Side-chain chemistry of an antibody Fv against a DUF1659 protein

This site asks a binder to accommodate acidic side chains, cover nonpolar patches and find hydrogen bonds across a surface made of strands, loops and a helix. The target is a DUF1659 domain-containing protein from Phascolarctobacterium. Every structure and outcome here is computed, and no binding has been measured.

Target sequence: MAAAKTVLSQTMSINVEDGFDGEGTAQTKAHTYSGIKKDAGADELVKAGTALGSLMENEVVNIVVTEKAEVAEGE

Starting Fv: VH: QVQLVQSGAEVKKPGASVKVSCKASGYTSNILSINWVRQAPGQGLEWIGWIDLYVDIAKYNEKFKGRVTMTRDTSISTAYMELSRLRSDDTAVYYCATRLYIGSYLFFYWGQGTLVTVSS VL: DIQMTQSPSSLSASVGDRVTITCKASQNTNRYVAWFQQKPGKAPKALIYSVSILHSGVPSRFSGSGSGTDFTLTISSLQPEDFATYYCQQRKNKRWTFGQGTKLEIK

A model of the two together, with the target as the first chain:
């Protein structure tokens, strides 16, 4: 029997510039969007994240996706 | 490494249009937008605008609104800048540039520049 | 738009000198200020971003500082390869504005 991973949810955070610390490390503010399609692929997520980010005042640092999944043996 | 490679030099007459391309390679998924900057001979740097590489959103310097159009082709990681109704004071080197983060550190990358000469 | 007024427009200095170039913003930049070096026939290279942070690969003789709307690029001990034109840049709200440039000549 092969193990299976079933995606339960995805959230997408658009992290934008929010100043720098005393060592020059970029600080970020997250704009987080829950309820993302469980089967959204990377291309779709980049397009959505980029579109939202281009409307924001601050530059995007990165776009981070958090995937919650269940792992179990399949039948 | 990120590289921005631009199209070759152009010679144009007043009233014509020019379209400059900027192709990105290396870490292209991290490049979200392209800025365009020009430099007339002996002059400073002048920002023209930027375009998002993944959706059709662009912002322009007001000086160029009505004469500049930025487009892109995501399938080949290429941005385009078209300047219309050229005049002699549009003679300049046109650069594409981007900024991106690798980790927490900001990097700027510039294309090699494209000389556009407008002569009557 | 935020204007960046850079001074001086040119200066001459000797190898080993301390050189200071200033840039004044017309309004708050939220410290999104960078400095670029450009040599003849070449694209600009980033030296400093976010007022004071060295870009990767930049020698430590370069430093940046600033408070309010006043920003400074300093070269602590000028080297022959530092002959170039220097530009300050602001990028608040994703719109770029450059200073007029400072041409640094070696005596």
């Amino acid at each position: 029997m092969a193990a299976a991973k079933t995606v339960l949810s995805q959230t997408m955070s658009i992290n934008v510039e929010d100043g720098f610390d005393g060592e020059g490390t970029a600080q970020t503010k997250a704009h987080t969007y829950s309820g993302i399609k469980k089967d959204a692929g990377a291309d779709e997520l980049v397009k959505a994240g980029t579109a939202l980010g281009s409307l924001m005042e601050n530059e995007v640092v990165n776009i981070v996706v958090t995937e919650k999944a269940e792992v179990a043996e399949g039948e | 490494q990120v590289q921005l490679v631009q199209s070759g030099a152009e010679v144009k007459k007043p009233g014509a249009s020019v379209k400059v391309s900027c192709k990105a390679s290396g870490y292209t998924s991290n490049i979200l937008s392209i800025n365009w900057v020009r430099q007339a001979p002996g002059q400073g740097l002048e920002w023209i605008g930027w375009i998002d590489l993944y959706v059709d959103i662009a912002k322009y310097n007001e000086k160029f609104k009505g004469r500049v159009t930025m487009t892109r082709d995501t399938s080949i990681s290429t941005a385009y800048m078209e300047l219309s109704r050229l005049r002699s004071d549009d003679t300049a080197v046109y650069y594409c540039a981007t900024r991106l983060y690798i980790g927490s550190y900001l990097f700027f990358y510039w294309g090699q520049g494209t000389l556009v000469t407008v002569s009557s | 738009d935020i204007q960046m007024t850079q001074s001086p427009s040119s200066l001459s200095a000797s190898v080993g000198d301390r050189v200071t170039i200033t840039c004044k913003a017309s309004q708050n930049t939220n410290r999104y200020v960078a400095w670029f070096q450009q040599k003849p026939g070449k694209a600009p290279k980033a030296l400093i971003y976010s007022v004071s942070i060295l870009h990767s690969g930049v020698p430590s003789r370069f430093s940046g500082s600033g408070s309010g709307t006043d920003f400074t690029l300093t070269i602590s001990s000028l080297q022959p390869e530092d002959f170039a034109t220097y530009y300050c840049q602001q990028r608040k709200n994703k719109r770029w504005t450059f200073g007029q440039g400072t041409k640094l000549e070696i005596k």

Binder residues are marked VH or VL and numbered sequentially along each chain; unmarked residues belong to the target. Each trial is made on, and compared with, the best design so far, called the template.

Trial 1 changes VH Val55 to Glu and VH Tyr101 to Arg. The valine rests on Ala51, while the tyrosine hydrogen-bonds to Glu17 and lies against Ala26 and Val61. The variant ranks far lower. No reliable complex is predicted, so contacts cannot explain the loss, though placing charges against nonpolar groups is a plausible cost.

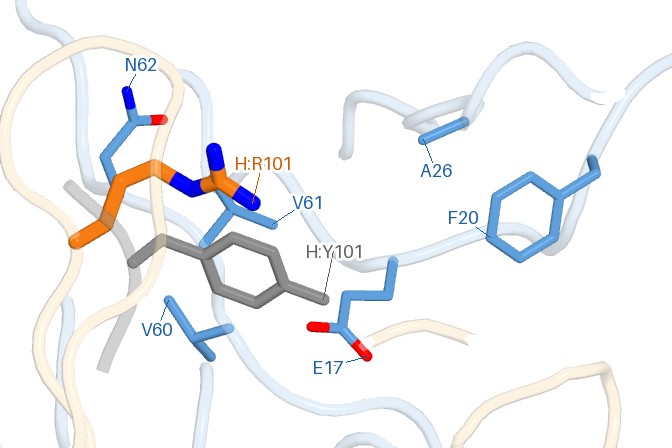
VH Tyr101 to Arg near Glu17, Ala26 and Val61, with the old side chain gray, the new one orange and target residues blue. These views use one predicted model apiece and draw its polar contacts as dashes; the discussion ignores those that don't recur across predictions.

Trial 2 changes VH Ser104 to Tyr and VL Arg91 to His. The serine grazes Thr25 and Ala26, and the arginine forms a salt bridge with Glu17. Predicted affinity increases, and this design becomes the template. The tyrosine pairs its backbone with that of Ala26, covers Thr28 and Val61, and hydrogen-bonds to Asn62; the histidine has no stable partner. The ring's reach is a likely benefit, although the two substitutions are not separated here.

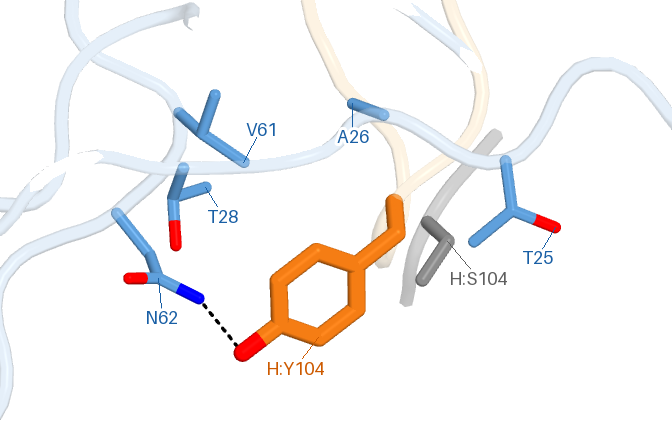
VH Ser104 to Tyr beside Ala26, Thr28, Val61 and Asn62.

Trial 3 takes VH Asp52 to Val and VH Val55 to Ile. The aspartate hydrogen-bonds to Ser54, and the original valine contacts Thr50 and Ala51. The ranking is essentially unchanged, so the template stays. The new valine only brushes the helix, while the isoleucine keeps Ala51, suggesting that the bond to Ser54 is dispensable.

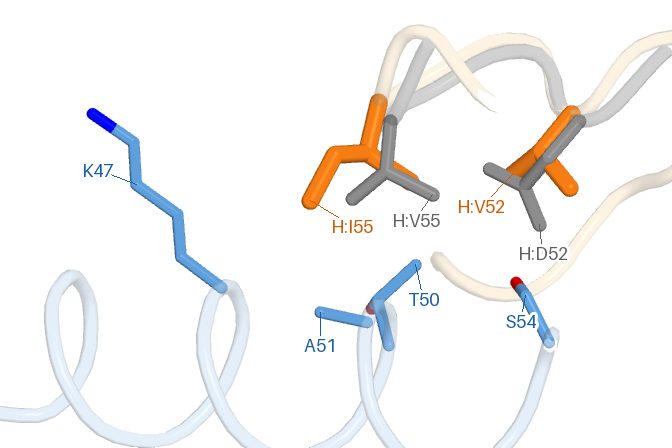
VH Asp52 to Val and VH Val55 to Ile facing Thr50, Ala51 and Ser54.

Trial 4 changes only VH Tyr104 to Arg, replacing the ring that reaches Thr28, Val61 and Asn62. The calculation disfavors it. Arginine keeps the backbone pairing with Ala26 and leans on Thr25, but leaves the ring's partners behind. A long side chain alone is apparently insufficient.

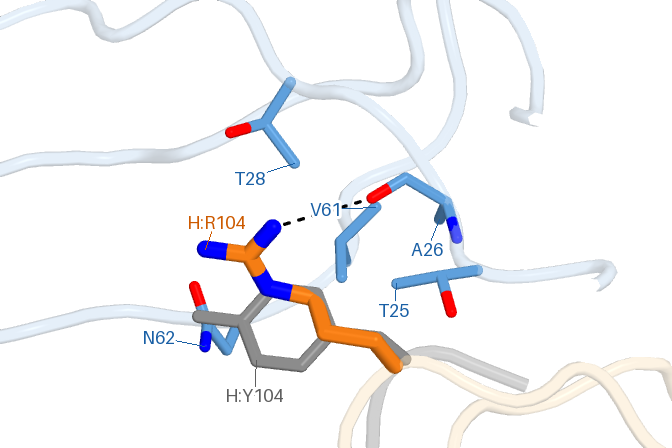
VH Tyr104 to Arg among Thr25, Ala26, Thr28, Val61 and Asn62.

Trial 5 combines VH Arg99 to His with VL Ser50 to Pro. The arginine pairs with Glu17, and the serine touches Phe20. Predicted affinity holds about level, and neither substitution is kept. Histidine hydrogen-bonds to Glu59, and proline meets Phe20 and Gly24, perhaps offsetting the lost salt bridge.

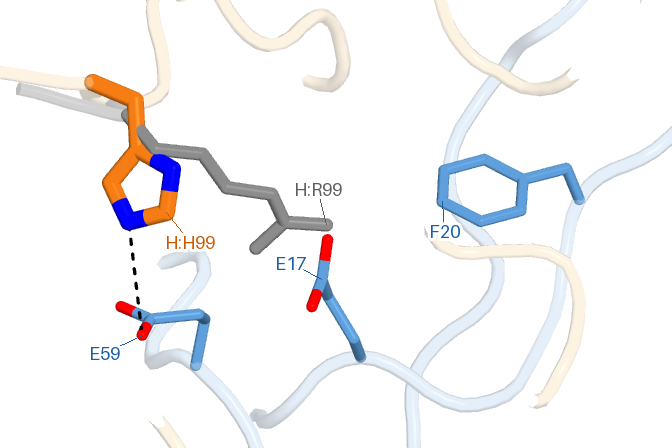
VH Arg99 to His with Glu17, Phe20 and Glu59.

Trial 6 changes VH Tyr101 to Trp and VH Tyr104 to Leu. Both tyrosines contact Val61, and they hydrogen-bond to Glu17 and Asn62 respectively. The pair is computed to be strongly unfavorable. Tryptophan preserves the packing but not the bond to Glu17, while leucine retains just a faint contact with Val61. Nonpolar bulk seems a poor replacement for rings that also carry a hydroxyl.

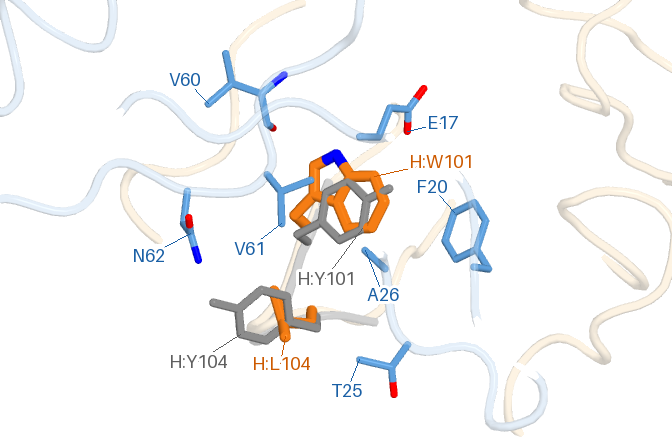
VH Tyr101 to Trp and VH Tyr104 to Leu around Glu17, Ala26, Val61 and Asn62.

Trial 7 takes VH Leu106 to Val and VL Tyr49 to Ala. Both original residues lie against Phe20, and the tyrosine, a framework residue, also bonds to the Gly24 backbone. This design ranks lower. Valine still reaches Phe20, but alanine loses touch with the target, making the missing ring the likelier cause.

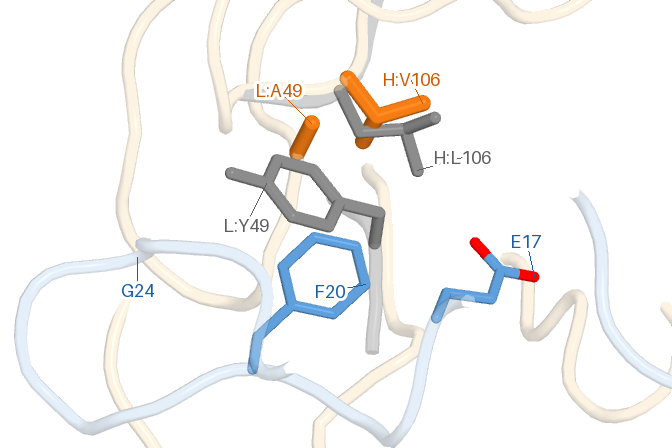
VH Leu106 to Val and VL Tyr49 to Ala near Phe20 and Gly24.

Trial 8 changes VL Ile53 to Thr in CDR-L2, where isoleucine sits against Phe20 and Gly24. Predicted affinity decreases sharply. Threonine makes no lasting contact, the Fv shifts, and VH Tyr104 loses its backbone bond to Ala26. The larger, nonpolar isoleucine may help hold the whole binder in register.

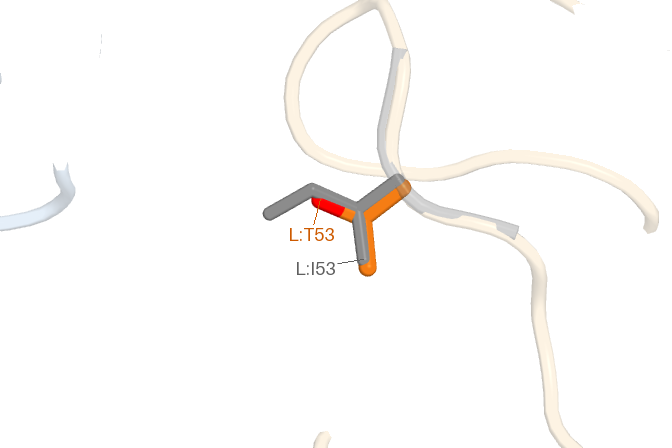
VL Ile53 to Thr, with the old binder overlaid on the new pose and no target residue near enough to draw.

Trial 9 changes VH Tyr105 to Asn in CDR-H3. The tyrosine lies over Gly24 and Thr25, hydrogen-bonding to the latter. The calculation shows no clear preference, and the template stands. Asparagine only skims those residues, so this ring's contacts seem to add little.

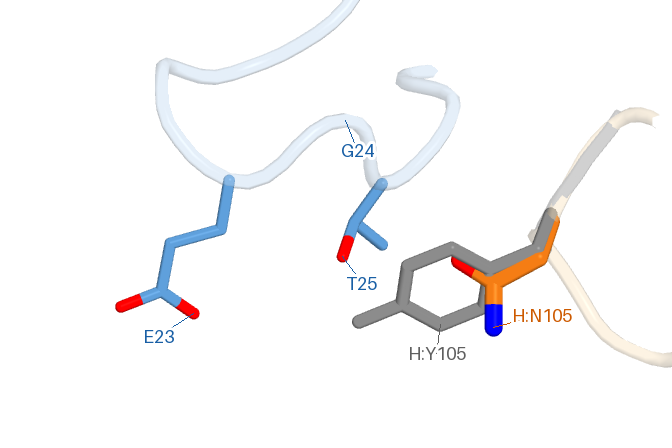
VH Tyr105 to Asn beside Glu23, Gly24 and Thr25.

Trial 10 combines VH Tyr104 to Gly with VH Tyr105 to Arg. The first ring contacts Thr28, Val61 and Asn62, the second Gly24 and Thr25. The combination ranks lower. Glycine keeps only the backbone bond to Ala26, while arginine touches Gly24 and bonds to the Glu23 backbone. Uncovering Thr28 and Val61 is a probable cost.

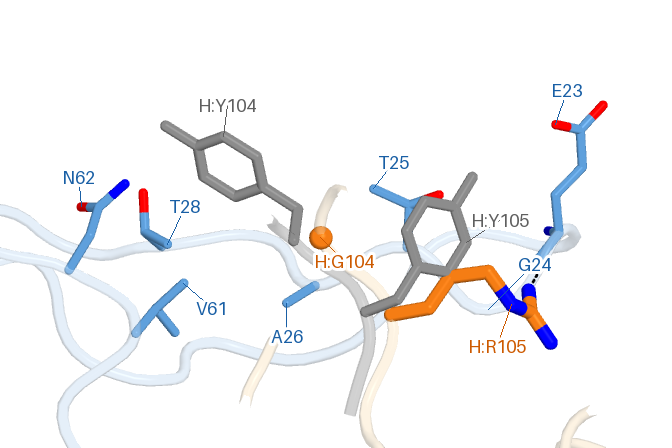
VH Tyr104 to Gly and VH Tyr105 to Arg with Glu23, Gly24, Ala26 and Val61.

Trial 11 changes VH Tyr105 to Arg alone, again replacing the ring over Gly24 and Thr25. It is favored by the calculation and becomes the template. Arginine hydrogen-bonds to the backbones of Glu23 and Gly24, plausibly because its guanidinium group can donate to neighboring carbonyls. The comparison also points to glycine as the liability in trial 10.

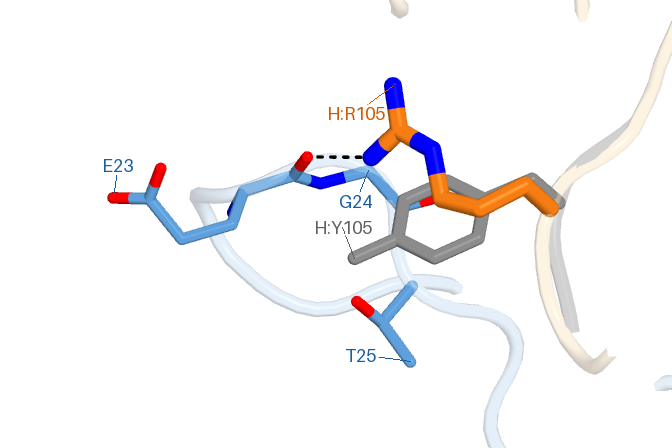
VH Tyr105 to Arg beside Glu23, Gly24 and Thr25.

Trial 12 takes VH Tyr54 to Phe and VH Tyr104 to Arg. The former tyrosine bonds to Asp43 and rests on Val46; the latter spans Thr28, Val61 and Asn62. Predicted affinity decreases. Phenylalanine keeps Val46 but has no hydroxyl for Asp43, and arginine settles on Thr25 and Ala26. Since that arginine was already disfavored alone, the hydroxyl's worth remains unresolved.

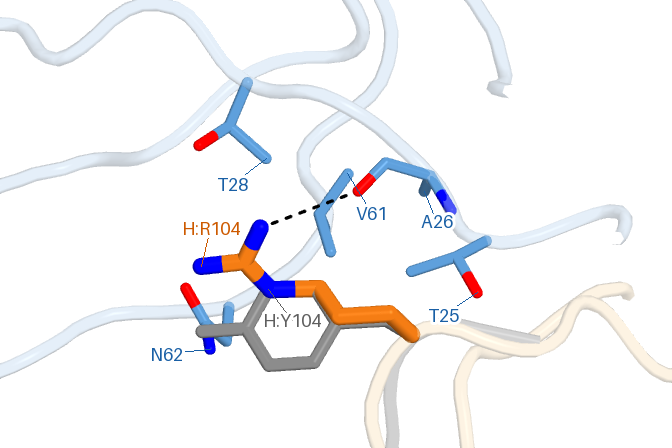
VH Tyr104 to Arg near Thr25, Ala26, Thr28 and Val61.

Trial 13 changes VH Tyr101 to His and VL Lys92 to Tyr. The original tyrosine engages Glu17, Ala26 and Val61, whereas the lysine hardly reaches Glu57. The calculation strongly disfavors the pair. Histidine still bonds to Glu17 but loses Ala26, and the new tyrosine finds no consistent partner. Neighboring contacts also lapse, suggesting that ring size matters along with the hydrogen bond, though either substitution could contribute.

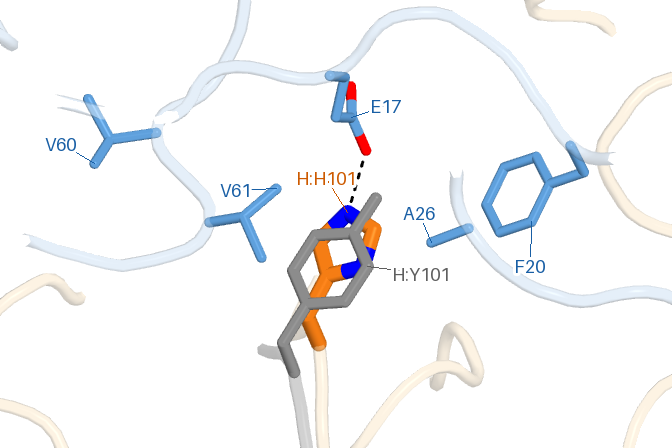
VH Tyr101 to His facing Glu17, Ala26 and Val61.

Trial 14 changes VH Asp52 to Glu and VH Leu106 to Ile. The old residues make marginal contact with Thr50 and Phe20 respectively. The result is computed to be unfavorable. Glutamate now lies against Thr50 and Ser54, and isoleucine against Phe20. These closer contacts do not account for the loss.

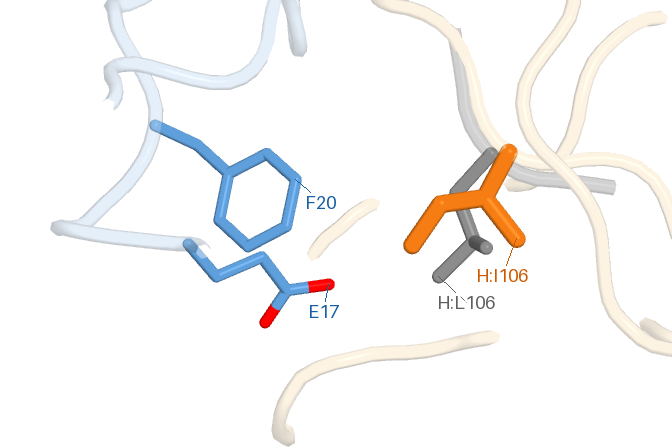
VH Leu106 to Ile near Glu17 and Phe20.

Trial 15 takes VH Arg99 to Glu and VH Arg105 to Lys. In this template the first arginine forms salt bridges with Glu17 and Glu59, and the second bonds to the Glu23 and Gly24 backbones. The variant ranks lower. The new glutamate sits close to both former salt-bridge partners, so repulsion is likely. Lysine trades the Gly24 bond for one to Thr25, with unknown effect.

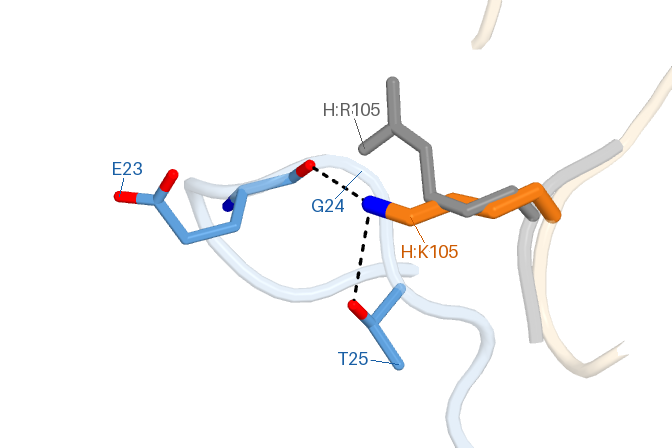
VH Arg105 to Lys beside Glu23, Gly24 and Thr25.

Trial 16 combines VH Tyr104 to Gly with VL Asn30 to Lys. The tyrosine reaches Thr28, Val61 and Asn62, and the asparagine hydrogen-bonds to Asn58. Predicted affinity decreases greatly. Glycine again retains only its backbone pairing, and lysine holds no regular contact. Losses on both chains probably add together.

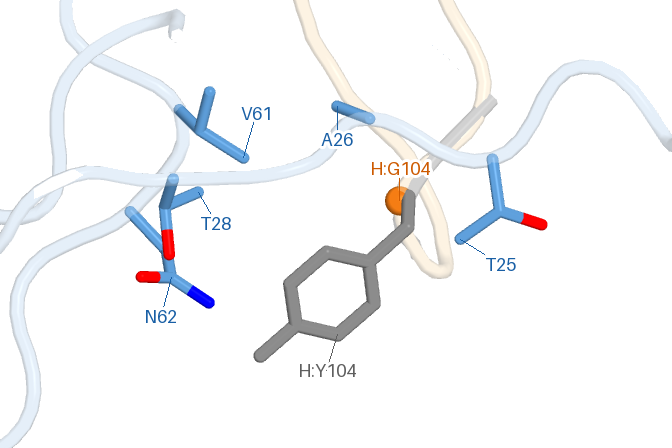
VH Tyr104 to Gly among Ala26, Thr28, Val61 and Asn62.

Trial 17 changes VH Asn30 to Leu and VH Ser33 to Lys, both in CDR-H1. The asparagine touches Val46, while the serine has no settled partner. The design ranks higher and becomes the template. Leucine offers Val46 a nonpolar surface, and lysine takes over the Glu59 salt bridge from VH Arg99, which stays paired with Glu17. The gain may come from better-matched packing, from giving each glutamate its own cation, or from both.

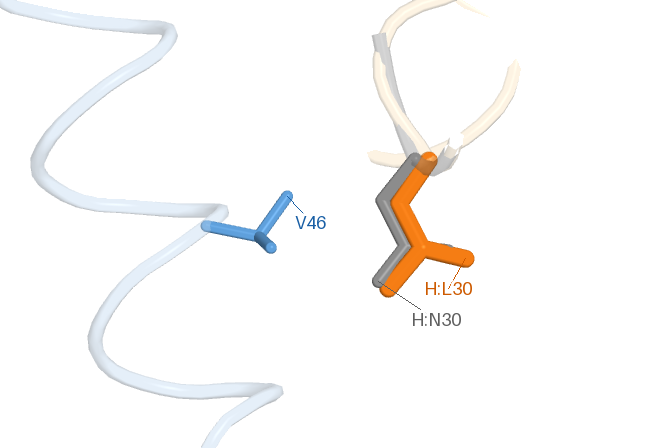
VH Asn30 to Leu next to Val46.

This last template is the best design overall and ranks far higher than the start, with a confidently predicted interface. It carries VH Leu30, VH Lys33, VH Tyr104, VH Arg105 and VL His91.

Final Fv: VH: QVQLVQSGAEVKKPGASVKVSCKASGYTSLILKINWVRQAPGQGLEWIGWIDLYVDIAKYNEKFKGRVTMTRDTSISTAYMELSRLRSDDTAVYYCATRLYIGYRLFFYWGQGTLVTVSS VL: DIQMTQSPSSLSASVGDRVTITCKASQNTNRYVAWFQQKPGKAPKALIYSVSILHSGVPSRFSGSGSGTDFTLTISSLQPEDFATYYCQQHKNKRWTFGQGTKLEIK

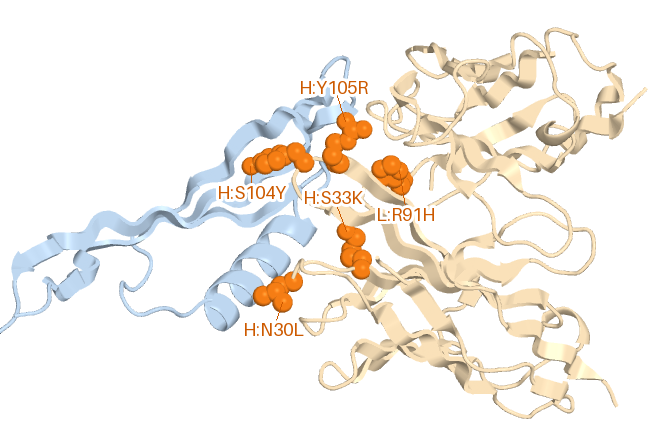
The final complex, with the target pale blue, the binder pale orange and side chains that differ from the start as orange spheres.

The predictions favor an interface built around tyrosines at VH 101 and VH 104, which cover Val61 while hydrogen-bonding to Glu17 and Asn62. Around Phe20 and Gly24 they favor substantial nonpolar or aromatic side chains, most clearly VL Ile53 and probably VL Tyr49. Arginine is preferred at VH 105, facing the Glu23 and Gly24 backbones. Paired substitutions support, less directly, cations at VH 99 and VH 33 for Glu17 and Glu59, leucine at VH 30 for Val46, and asparagine at VL 30 for Asn58.

By the same predictions, a design should avoid replacing either central tyrosine, shrinking VL Ile53 to a polar residue, or placing an acid beside Glu17 and Glu59. Positive charge is favored only where it finds a partner without displacing one of those central rings.